Antibody substitutions against an acidic face of FliE

A single asparagine sits among the glutamates and aspartate on one helical face of our target, a neutral amide in a strongly acidic neighbourhood. The target is the flagellar hook-basal body complex protein FliE from Nostocales, possibly just one domain of it, and the binder is an antibody Fv. Nothing here comes from an assay: the structures and all effects on binding are a model's predictions.

Target sequence: MEYRKLFQQQLKTLEELGEQIENDAGGQIEESPKNEHGMFINQELANDTFAAVLAAQEIKAIVQRFQAYLNNSQQA

Starting antibody: VH: EVQLVESGGGLVQPGGSLRLSCAASGFTFSDYYIHWVRQAPGKGLEWVAVVKPSDGNTNYADSVKGRFTISADTSKNTAYLQMNSLRAEDTAVYYCSRGIFFRPGNLKYWGQGTLVTVSS VL: DIQMTQSPSSLSASVGDRVTITCRASQDISIRLAWYQQKPGKAPKLLIYSADRLQSGVPSRFSGSRSGTDFTLTISSLQPEDFATYYCQQSDKSTASLTFGQGTKVEIK

This is the structural model for those sequences.
Amino acid sequence: MEYRKLFQQQLKTLEELGEQIENDAGGQIEESPKNEHGMFINQELANDTFAAVLAAQEIKAIVQRFQAYLNNSQQA
Amino acid sequence: EVQLVESGGGLVQPGGSLRLSCAASGFTFSDYYIHWVRQAPGKGLEWVAVVKPSDGNTNYADSVKGRFTISADTSKNTAYLQMNSLRAEDTAVYYCSRGIFFRPGNLKYWGQGTLVTVSS
Amino acid sequence: DIQMTQSPSSLSASVGDRVTITCRASQDISIRLAWYQQKPGKAPKLLIYSADRLQSGVPSRFSGSRSGTDFTLTISSLQPEDFATYYCQQSDKSTASLTFGQGTKVEIK
């Protein structure tokens, strides 16, 4: 079905964006200066980075929900 | 400062065993995947195994499955590779490596490697 | 299992040349591809992650690209310190298993 293929492609694109956000946030955490106790010096940047990870996780959860729908519909 | 230091390599006869250690410092050990990657002399990189210290989940390359066991001790910030039934083809430099935050790949940090030689 | 086919296995180039190395995945791996540089006697160094993201501290002459399951590392103007072996590596999101390509040795012409 043409529309189902389009929706699957859109979900795949959205999943890739979530992975990109999570990887970029992980890179920022690695780049963030820390003191000798492992505490972030720039707390605003750290907070923004963790918020980005949470947003990416929500995106992935949405994608998984609709991929499960599509998989169950194909089995029917 | 992120550091990974391998130890436990050496010369062993075929069929023997060795235990490698990867001592980690400078990061929250449980937040990261820890991998073992090996490189035979003059050859390419070969992934061996992975552990996530927070939940103990592991995976292995087919070439070592059933013979090698990866583990982590979060109280010591150390990962281990128990190598049993060693073969000549296991001869390699063994690296431990860490990915970026909560991601299994993207191996940003590597130890210096420890040489394992399996020879009669 | 996922196979990563890297080409060429070696190449000779001069300082200033544009160098292109490719990897093909045997199935879809999304953007989960990294590129590494390794010099003799040293551990590998991460260059590119997520197919096209430049790792911090890596010179901008390195770039990555993706077309479906085909991935490319490009060095726009080869420098003396770039003579090394390059590896691609995929990661599985579910199992955290990794697969490396066979490597490409970049040598002085």
């Amino acid at each position: 079905m043409e529309y189902r293929k389009l929706f699957q492609q859109q979900l795949k694109t959205l999943e890739e964006l979530g992975e990109q956000i999570e990887n970029d946030a992980g890179g920022q955490i690695e780049e963030s200066p820390k003191n000798e106790h492992g505490m972030f010096i720039n707390q605003e940047l750290a907070n923004d980075t963790f918020a980005a990870v949470l947003a990416a996780q929500e995106i992935k959860a949405i994608v998984q929900r609709f991929q499960a729908y599509l998989n169950n519909s194909q089995q029917a | 400062e992120v550091q990974l230091v391998e130890s436990g390599g050496g010369l062993v006869q075929p069929g023997g065993s060795l235990r490698l250690s990867c001592a980690a410092s400078g990061f929250t050990f449980s937040d990261y995947y820890i991998h073992w990657v090996r490189q035979a002399p003059g050859k390419g990189l070969e992934w061996v195994a992975v552990v996530k210290p927070s939940d103990g989940n592991t995976n292995y390359a087919d070439s070592v499955k059933g013979r090698f066991t990866i583990s982590a001790d979060t109280s010591k910030n150390t990962a281990y590779l128990q190598m049993n039934s060693l073969r000549a083809e296991d001869t390699a430099v063994y690296y431990c490596s860490r990915g970026i935050f909560f991601r299994p790949g993207n191996l940003k940090y590597w130890g210096q490697g420890t040489l394992v030689t399996v020879s009669s | 299992d996922i196979q990563m086919t890297q080409s060429p296995s070696s190449l000779s180039a001069s300082v200033g040349d544009r160098v292109t190395i490719t990897c093909r995945a045997s199935q879809d791996i999304s953007i989960r591809l990294a590129w590494y540089q390794q010099k003799p006697g040293k551990a590998p160094k991460l260059l590119i992650y997520s197919a096209d993201r430049l790792q911090s501290g890596v010179p901008s002459r390195f770039s990555g690209s993706r077309s479906g399951t085909d991935f490319t590392l490009t060095i726009s103007s080869l420098q003396p310190e770039d003579f090394a072996t390059y590896y691609c590596q995929q990661s599985d999101k579910s199992t955290a298993s990794l697969t490396f390509g066979q490597g490409t040795k970049v040598e002085i012409k």

Antibody residues are marked HC for heavy chain or LC for light chain and are numbered sequentially along each. Residues without a prefix belong to the target.

That asparagine is Asn23, and both antibody chains meet there. To one side, the light chain lays positive charges against Glu15, Glu16 and Glu19. To the other, CDR-H3 reaches Glu30, Glu31 and a hydrophobic patch around Ile29 and Phe50. A script chooses the substitutions, and each mutant is compared with the template, meaning the best design up to that point.

What happens when LC Ser56, in CDR-L2, changes to Asn?

Prediction: The mutant ranks about level with the template. Serine hydrogen bonds to Glu31 and rests against it, while asparagine keeps only the nonbonded contact. That hydrogen bond seems to count for little, and serine stays.

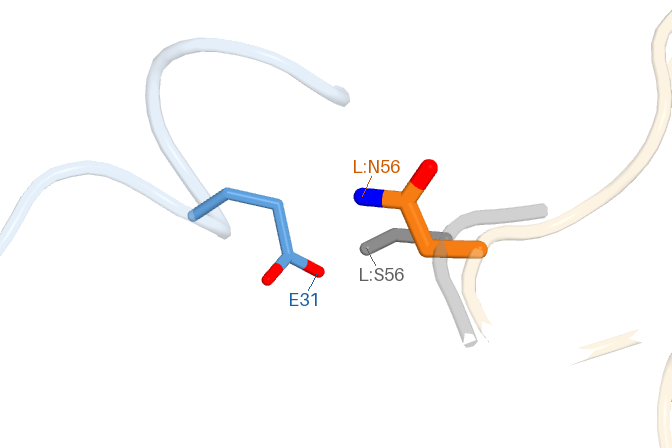
LC Ser56 to Asn beside Glu31, with the old side chain in gray, the new one in orange and the target in blue. Dashes in these pictures mark polar contacts in a single prediction; some don't hold up in repeat predictions, and the text doesn't count them.

How does LC Ser30 to Gln, in CDR-L1, compare?

Prediction: Predicted affinity is essentially unchanged. The longer glutamine still touches Glu16 but moves its hydrogen bond from Glu16 to Glu15. Elsewhere, HC Arg103 gains a salt bridge to Glu19 and HC Asn106 loses its bond to Asn23. These look like even trades, and the template stands.

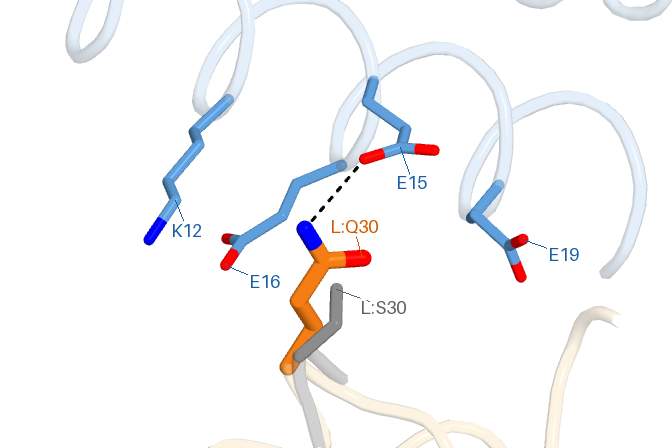
LC Ser30 to Gln, with Lys12, Glu15, Glu16 and Glu19.

What does HC Ile100 to Gly do in CDR-H3?

Prediction: The model finds binding about as likely as before. Isoleucine lies across Asn23, Gly26 and Glu30, whereas glycine only grazes Glu30. The neighbours rearrange: HC Tyr32 and HC Arg98 let go of Glu30, and HC Phe101 and HC Arg103 take it up. This may compensate for the missing side chain. Isoleucine remains for now.

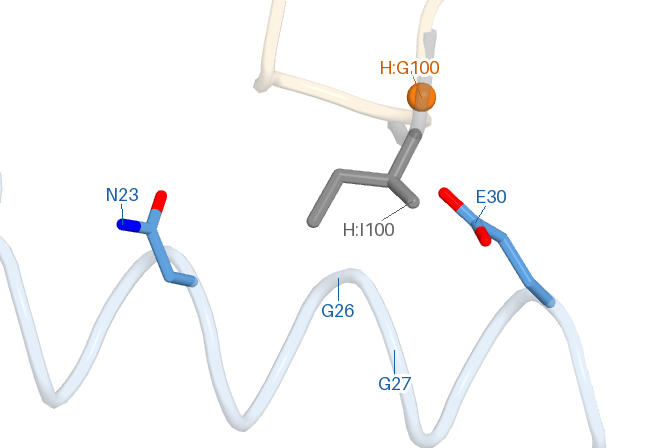
HC Ile100 to Gly, with Asn23, Gly26, Gly27 and Glu30.

Back in CDR-L1, what about LC Ser30 to Asp?

Prediction: This substitution is predicted to impair binding and is dropped. The model cannot place the mutant with confidence, so there are no new contacts to compare with serine's bond to Glu16. Since neutral glutamine is tolerated here, a plausible cause is repulsion between aspartate and the nearby Glu15, Glu16 and Glu19.

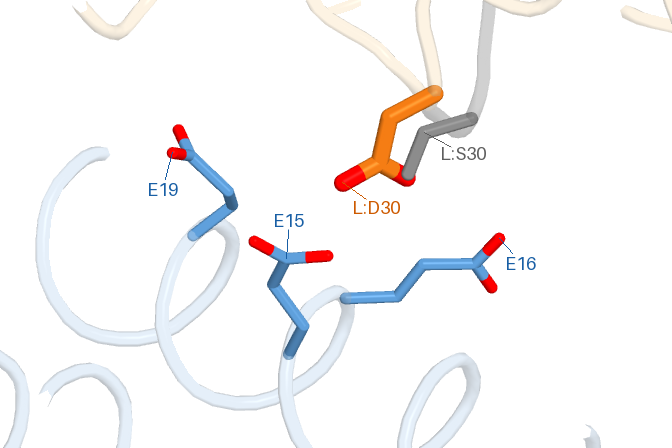
LC Ser30 to Asp, with Glu15, Glu16 and Glu19.

What comes of LC Tyr49 to Arg, in the framework just before CDR-L2?

Prediction: The mutant ranks higher and becomes the template. Tyrosine simply leans on Asn23. Arginine hydrogen bonds to both its side chain and its backbone, and forms a salt bridge with Asp24. HC Arg103 and HC Asn106 give up their own bonds to Asn23, so the gain suggests that this position is a good place from which to satisfy the asparagine.

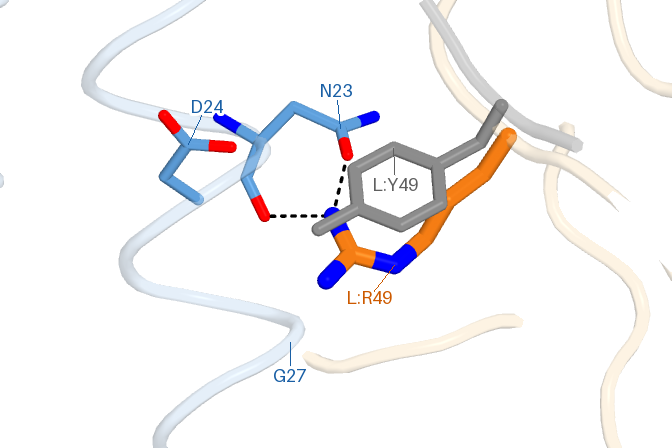
LC Tyr49 to Arg, with Asn23, Asp24 and Gly27.

And if the new LC Arg49 changes to Ser?

Prediction: There is no clear predicted gain or loss. Serine gives up the salt bridge and the backbone bond but still hydrogen bonds to Asn23, and HC Asn106 recovers its bond too. Arginine stays, though its advantage over tyrosine probably owes less to charge than to what it shares with serine: a hydrogen bond to Asn23 and no aromatic ring.

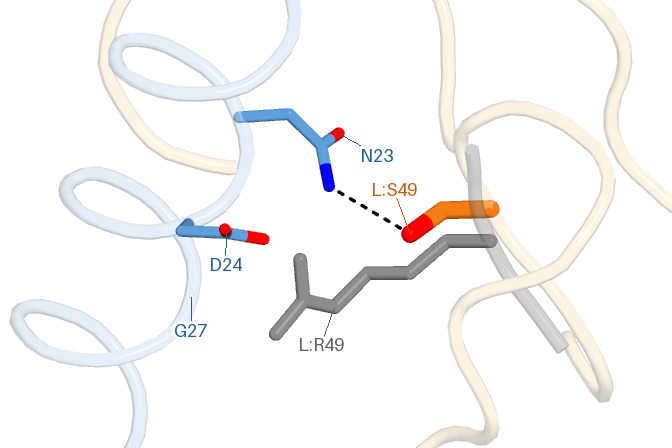
LC Arg49 to Ser, with Asn23, Asp24 and Gly27.

How does HC Lys108 to Tyr, late in CDR-H3, fare?

Prediction: It ranks alongside the template, which is kept. Lysine lies against Glu30 and pairs with Glu31. Tyrosine preserves the Glu30 contact but cannot form the salt bridge, while LC Arg53 settles against Asp24. The charge pair with Glu31 appears dispensable.

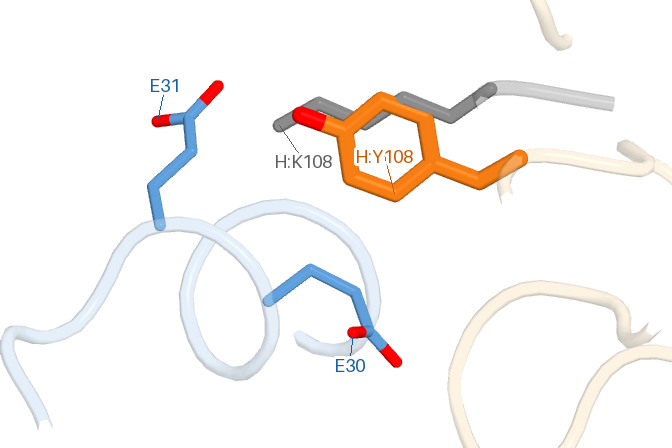
HC Lys108 to Tyr, with Glu30 and Glu31.

What is the effect of LC Ser50 to Val, in CDR-L2?

Prediction: Predicted affinity hardly moves. Serine both touches and hydrogen bonds to Asn23. Valine, lacking a hydroxyl, only touches it, and LC Arg49 now presses against it as well. Asn23 seems able to do without this hydroxyl. The substitution is not adopted.

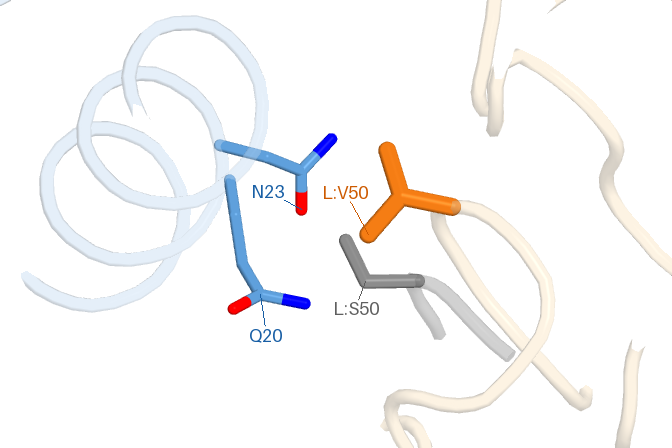
LC Ser50 to Val, with Gln20 and Asn23.

Does LC Ile31 to Leu, in CDR-L1, make a difference?

Prediction: By the model, the mutant is about as likely to bind. Isoleucine spans Glu19 and Gln20, while leucine, which branches farther from the backbone, reaches only Gln20. LC Ser30 also loses the hydrogen bond it makes to Glu19 in this template. Either shape seems acceptable, and isoleucine stays.

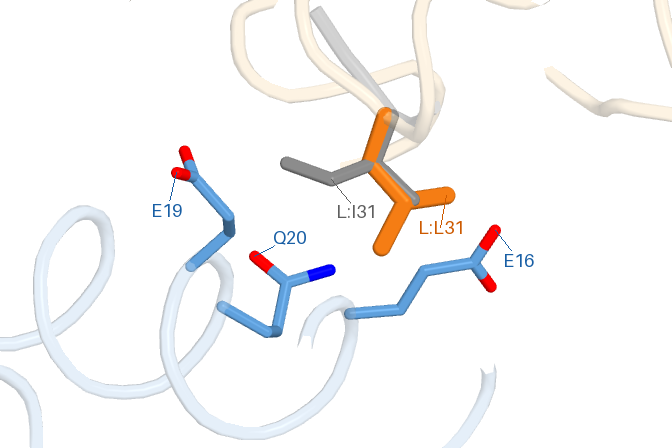
LC Ile31 to Leu, with Glu16, Glu19 and Gln20.

Returning to CDR-L2, what about LC Ser50 to Gly?

Prediction: This is a predicted gain, and the mutant becomes the template. Glycine loses serine's hydrogen bond and nearly all its contact with Asn23. Meanwhile HC Asn106 regains a bond to Asn23, and HC Arg103 no longer rests on it. Valine also removes the hydroxyl without any gain, so the benefit may come from extra room around the asparagine or from glycine's backbone freedom.

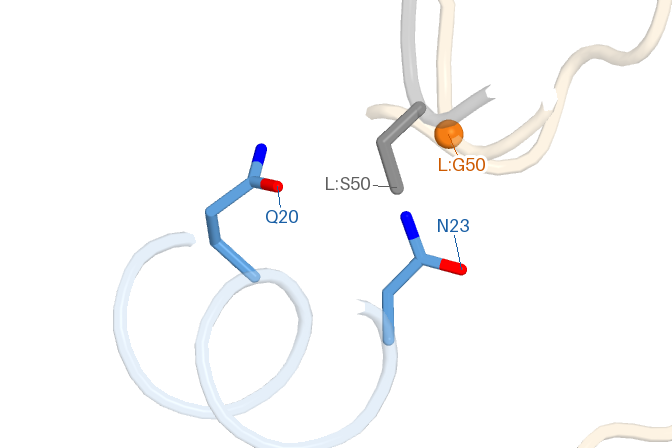
LC Ser50 to Gly, with Gln20 and Asn23.

What happens with HC Ile100 to Pro?

Prediction: Predicted affinity is lower, so proline is discarded. Isoleucine here touches Gly26 and Glu30, and proline only Glu30. Next door, HC Phe101 loses a backbone hydrogen bond to Glu30, and HC Arg103 stops lying against Glu22. Glycine makes even less contact without a penalty, so the likelier problem is proline's ring constraining the loop.

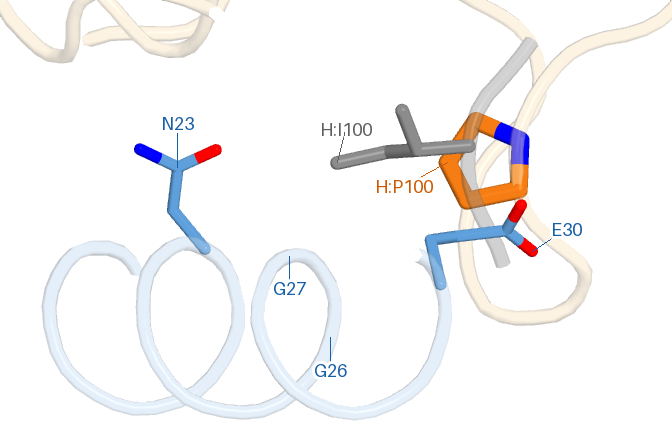
HC Ile100 to Pro, with Asn23, Gly26, Gly27 and Glu30.

Where does HC Asn106 to His, also in CDR-H3, rank?

Prediction: It comes out roughly even. Asparagine hydrogen bonds to Asn23, whereas the bulkier histidine merely brushes it. This bond has come and gone in other mutants without tracking their rank, so it is probably a minor contributor. The template is unchanged.

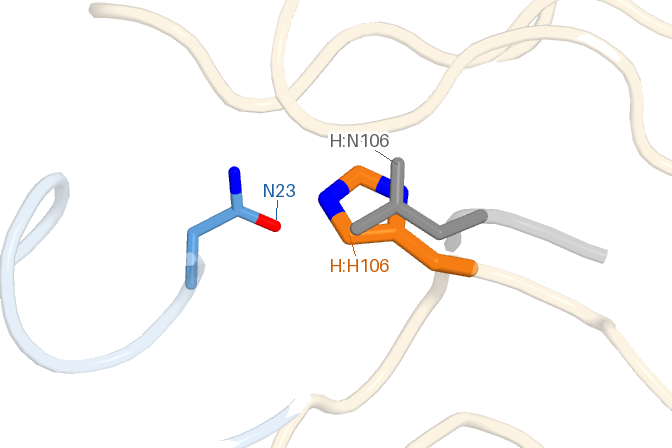
HC Asn106 to His, with Asn23.

What follows from LC Lys93 to Ser, in CDR-L3?

Prediction: Modelled binding holds steady. Lysine forms a salt bridge with Glu15, while the short serine has only a glancing contact with Glu19. Exposed salt bridges often contribute little because water solvates both partners well, which may be the case here. Lysine is retained.

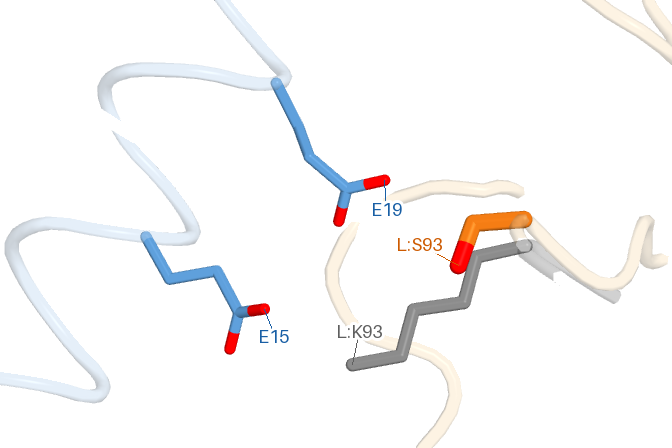
LC Lys93 to Ser, with Glu15 and Glu19.

How about LC Ser56 to Phe?

Prediction: The mutant ranks neither clearly higher nor lower. Serine in this template touches Glu31 and makes a backbone hydrogen bond with it, and phenylalanine keeps only the contact. At Asn23, HC Arg103 comes closer and HC Asn106 loses its bond. With both an amide and a ring tolerated, LC position 56 looks permissive. Serine stays.

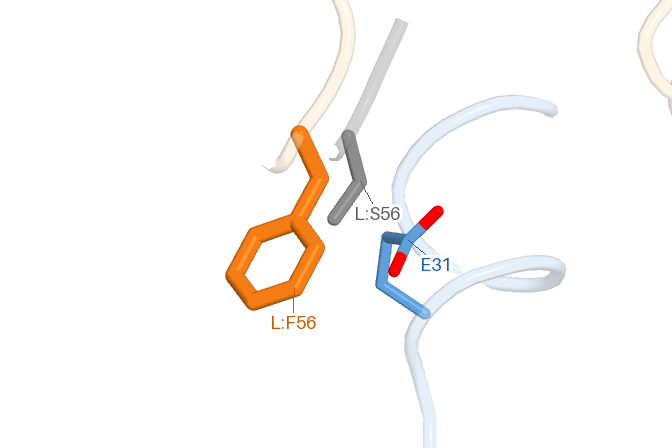
LC Ser56 to Phe, with Glu31.

What does HC Arg103 to Leu change in CDR-H3?

Prediction: Predicted affinity stays about where it is. Arginine forms salt bridges with Glu19 and Glu22 but also sits near the like charge of Lys60. Leucine has neither the attraction nor the repulsion, and nestles against Glu22 and Asn23. These effects may roughly cancel, and arginine is kept.

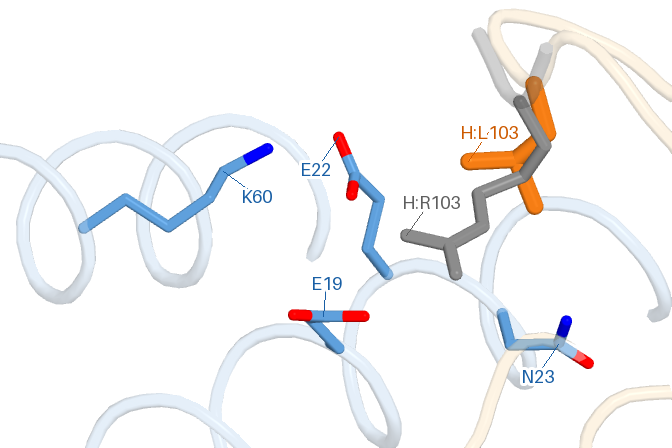
HC Arg103 to Leu, with Glu19, Glu22, Asn23 and Lys60.

And what of HC Ile100 to Glu?

Prediction: The substitution is predicted to improve binding and joins the template. Glutamate keeps isoleucine's contact with Glu30 and loses the one with Gly26, while HC Arg103 settles back onto Asn23. The contacts do not explain why an acid should do well beside another acid. One guess is that it steadies the loop through nearby positive residues such as HC Arg98 and HC Lys108.

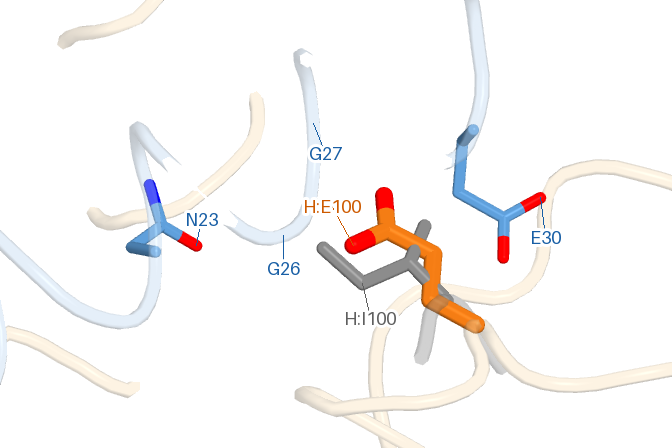
HC Ile100 to Glu, with Asn23, Gly26, Gly27 and Glu30.

What happens when HC Phe101 to Leu and HC Lys108 to Arg, both in CDR-H3, are combined with LC Asp52 to Glu in CDR-L2?

Prediction: The model rates this mutant more likely to bind, and all three substitutions carry forward. HC Leu101 preserves phenylalanine's backbone hydrogen bond to Glu30. HC Arg108 keeps lysine's salt bridge to Glu31 and adds contact with Glu30. Neither acid at LC position 52 touches the target consistently. HC Phe102 also shifts from Gly26 to Ile29, a more hydrophobic partner for its ring. Because the substitutions arrive together, none can be credited individually.

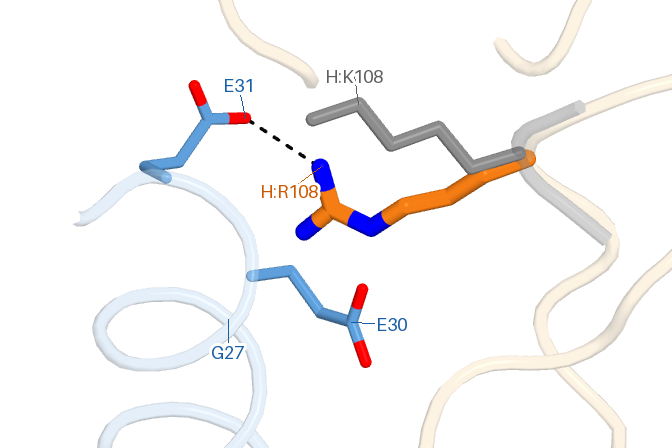
HC Lys108 to Arg, with Gly27, Glu30 and Glu31.

How does HC Glu100 to Gln compare?

Prediction: It is a predicted loss, so glutamate stays. Both side chains lie against Glu30, but with glutamine, HC Leu101 loses its backbone bond to Glu30, HC Arg108 loses contact with Glu30, and HC Phe102 leaves Ile29 for Ala25. New contacts to Glu19 from HC Arg103 and LC Ser30 apparently do not compensate. The two residues are nearly the same shape, which suggests that the negative charge helps position the loop.

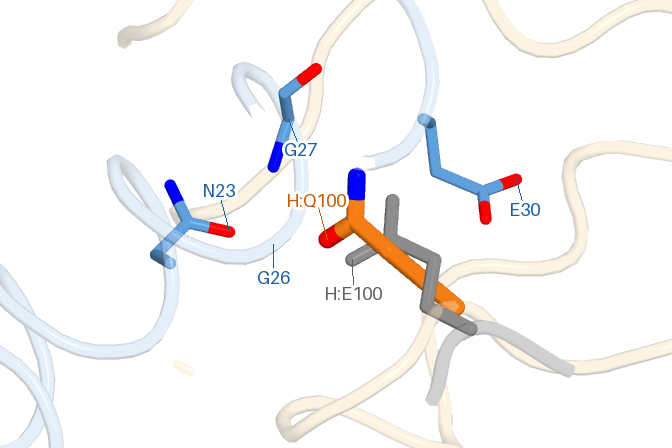
HC Glu100 to Gln, with Asn23, Gly26, Gly27 and Glu30.

The best design overall carries HC Ile100 to Glu, HC Phe101 to Leu, HC Lys108 to Arg, LC Tyr49 to Arg, LC Ser50 to Gly and LC Asp52 to Glu. It ranks far higher than the starting antibody, and the model is confident of its interface.

Final antibody: VH: EVQLVESGGGLVQPGGSLRLSCAASGFTFSDYYIHWVRQAPGKGLEWVAVVKPSDGNTNYADSVKGRFTISADTSKNTAYLQMNSLRAEDTAVYYCSRGELFRPGNLRYWGQGTLVTVSS VL: DIQMTQSPSSLSASVGDRVTITCRASQDISIRLAWYQQKPGKAPKLLIRGAERLQSGVPSRFSGSRSGTDFTLTISSLQPEDFATYYCQQSDKSTASLTFGQGTKVEIK

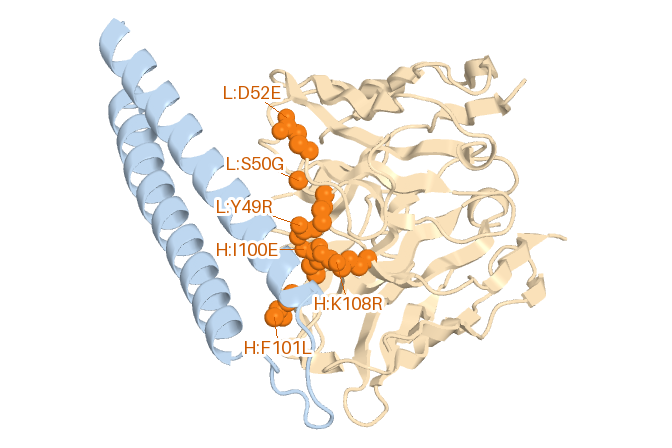
The whole final complex, with the target in pale blue, the antibody in pale orange and the side chains that differ from the start as orange spheres.

So what does this target want? Around Asn23, the predictions favor a hydrogen-bonding side chain at LC position 49, either arginine or serine, with glycine beside it at LC position 50. Around Glu30, they favor glutamate at HC position 100 and a loop that allows the backbone bond from HC Leu101, flanked by HC Arg98 and HC Arg108. The aromatic HC Phe102 covers Ile29, Phe50 and Val53 in the final model, though it is never itself substituted.

Positive residues line the remaining acids: LC Arg32 and HC Arg103 at Glu19, HC Arg103 again at Glu22, LC Arg53 at Asp24, LC Arg66 at Glu16 and LC Lys93 at Glu15. Those that are individually replaced with neutral residues prove expendable, so no tested salt bridge looks essential. The predictions argue against aspartate at LC position 30, facing the glutamate cluster, and against proline or glutamine in place of the glutamate at HC position 100. Both of those HC mutants lose the neighbouring backbone bond to Glu30, which makes it a feature worth preserving.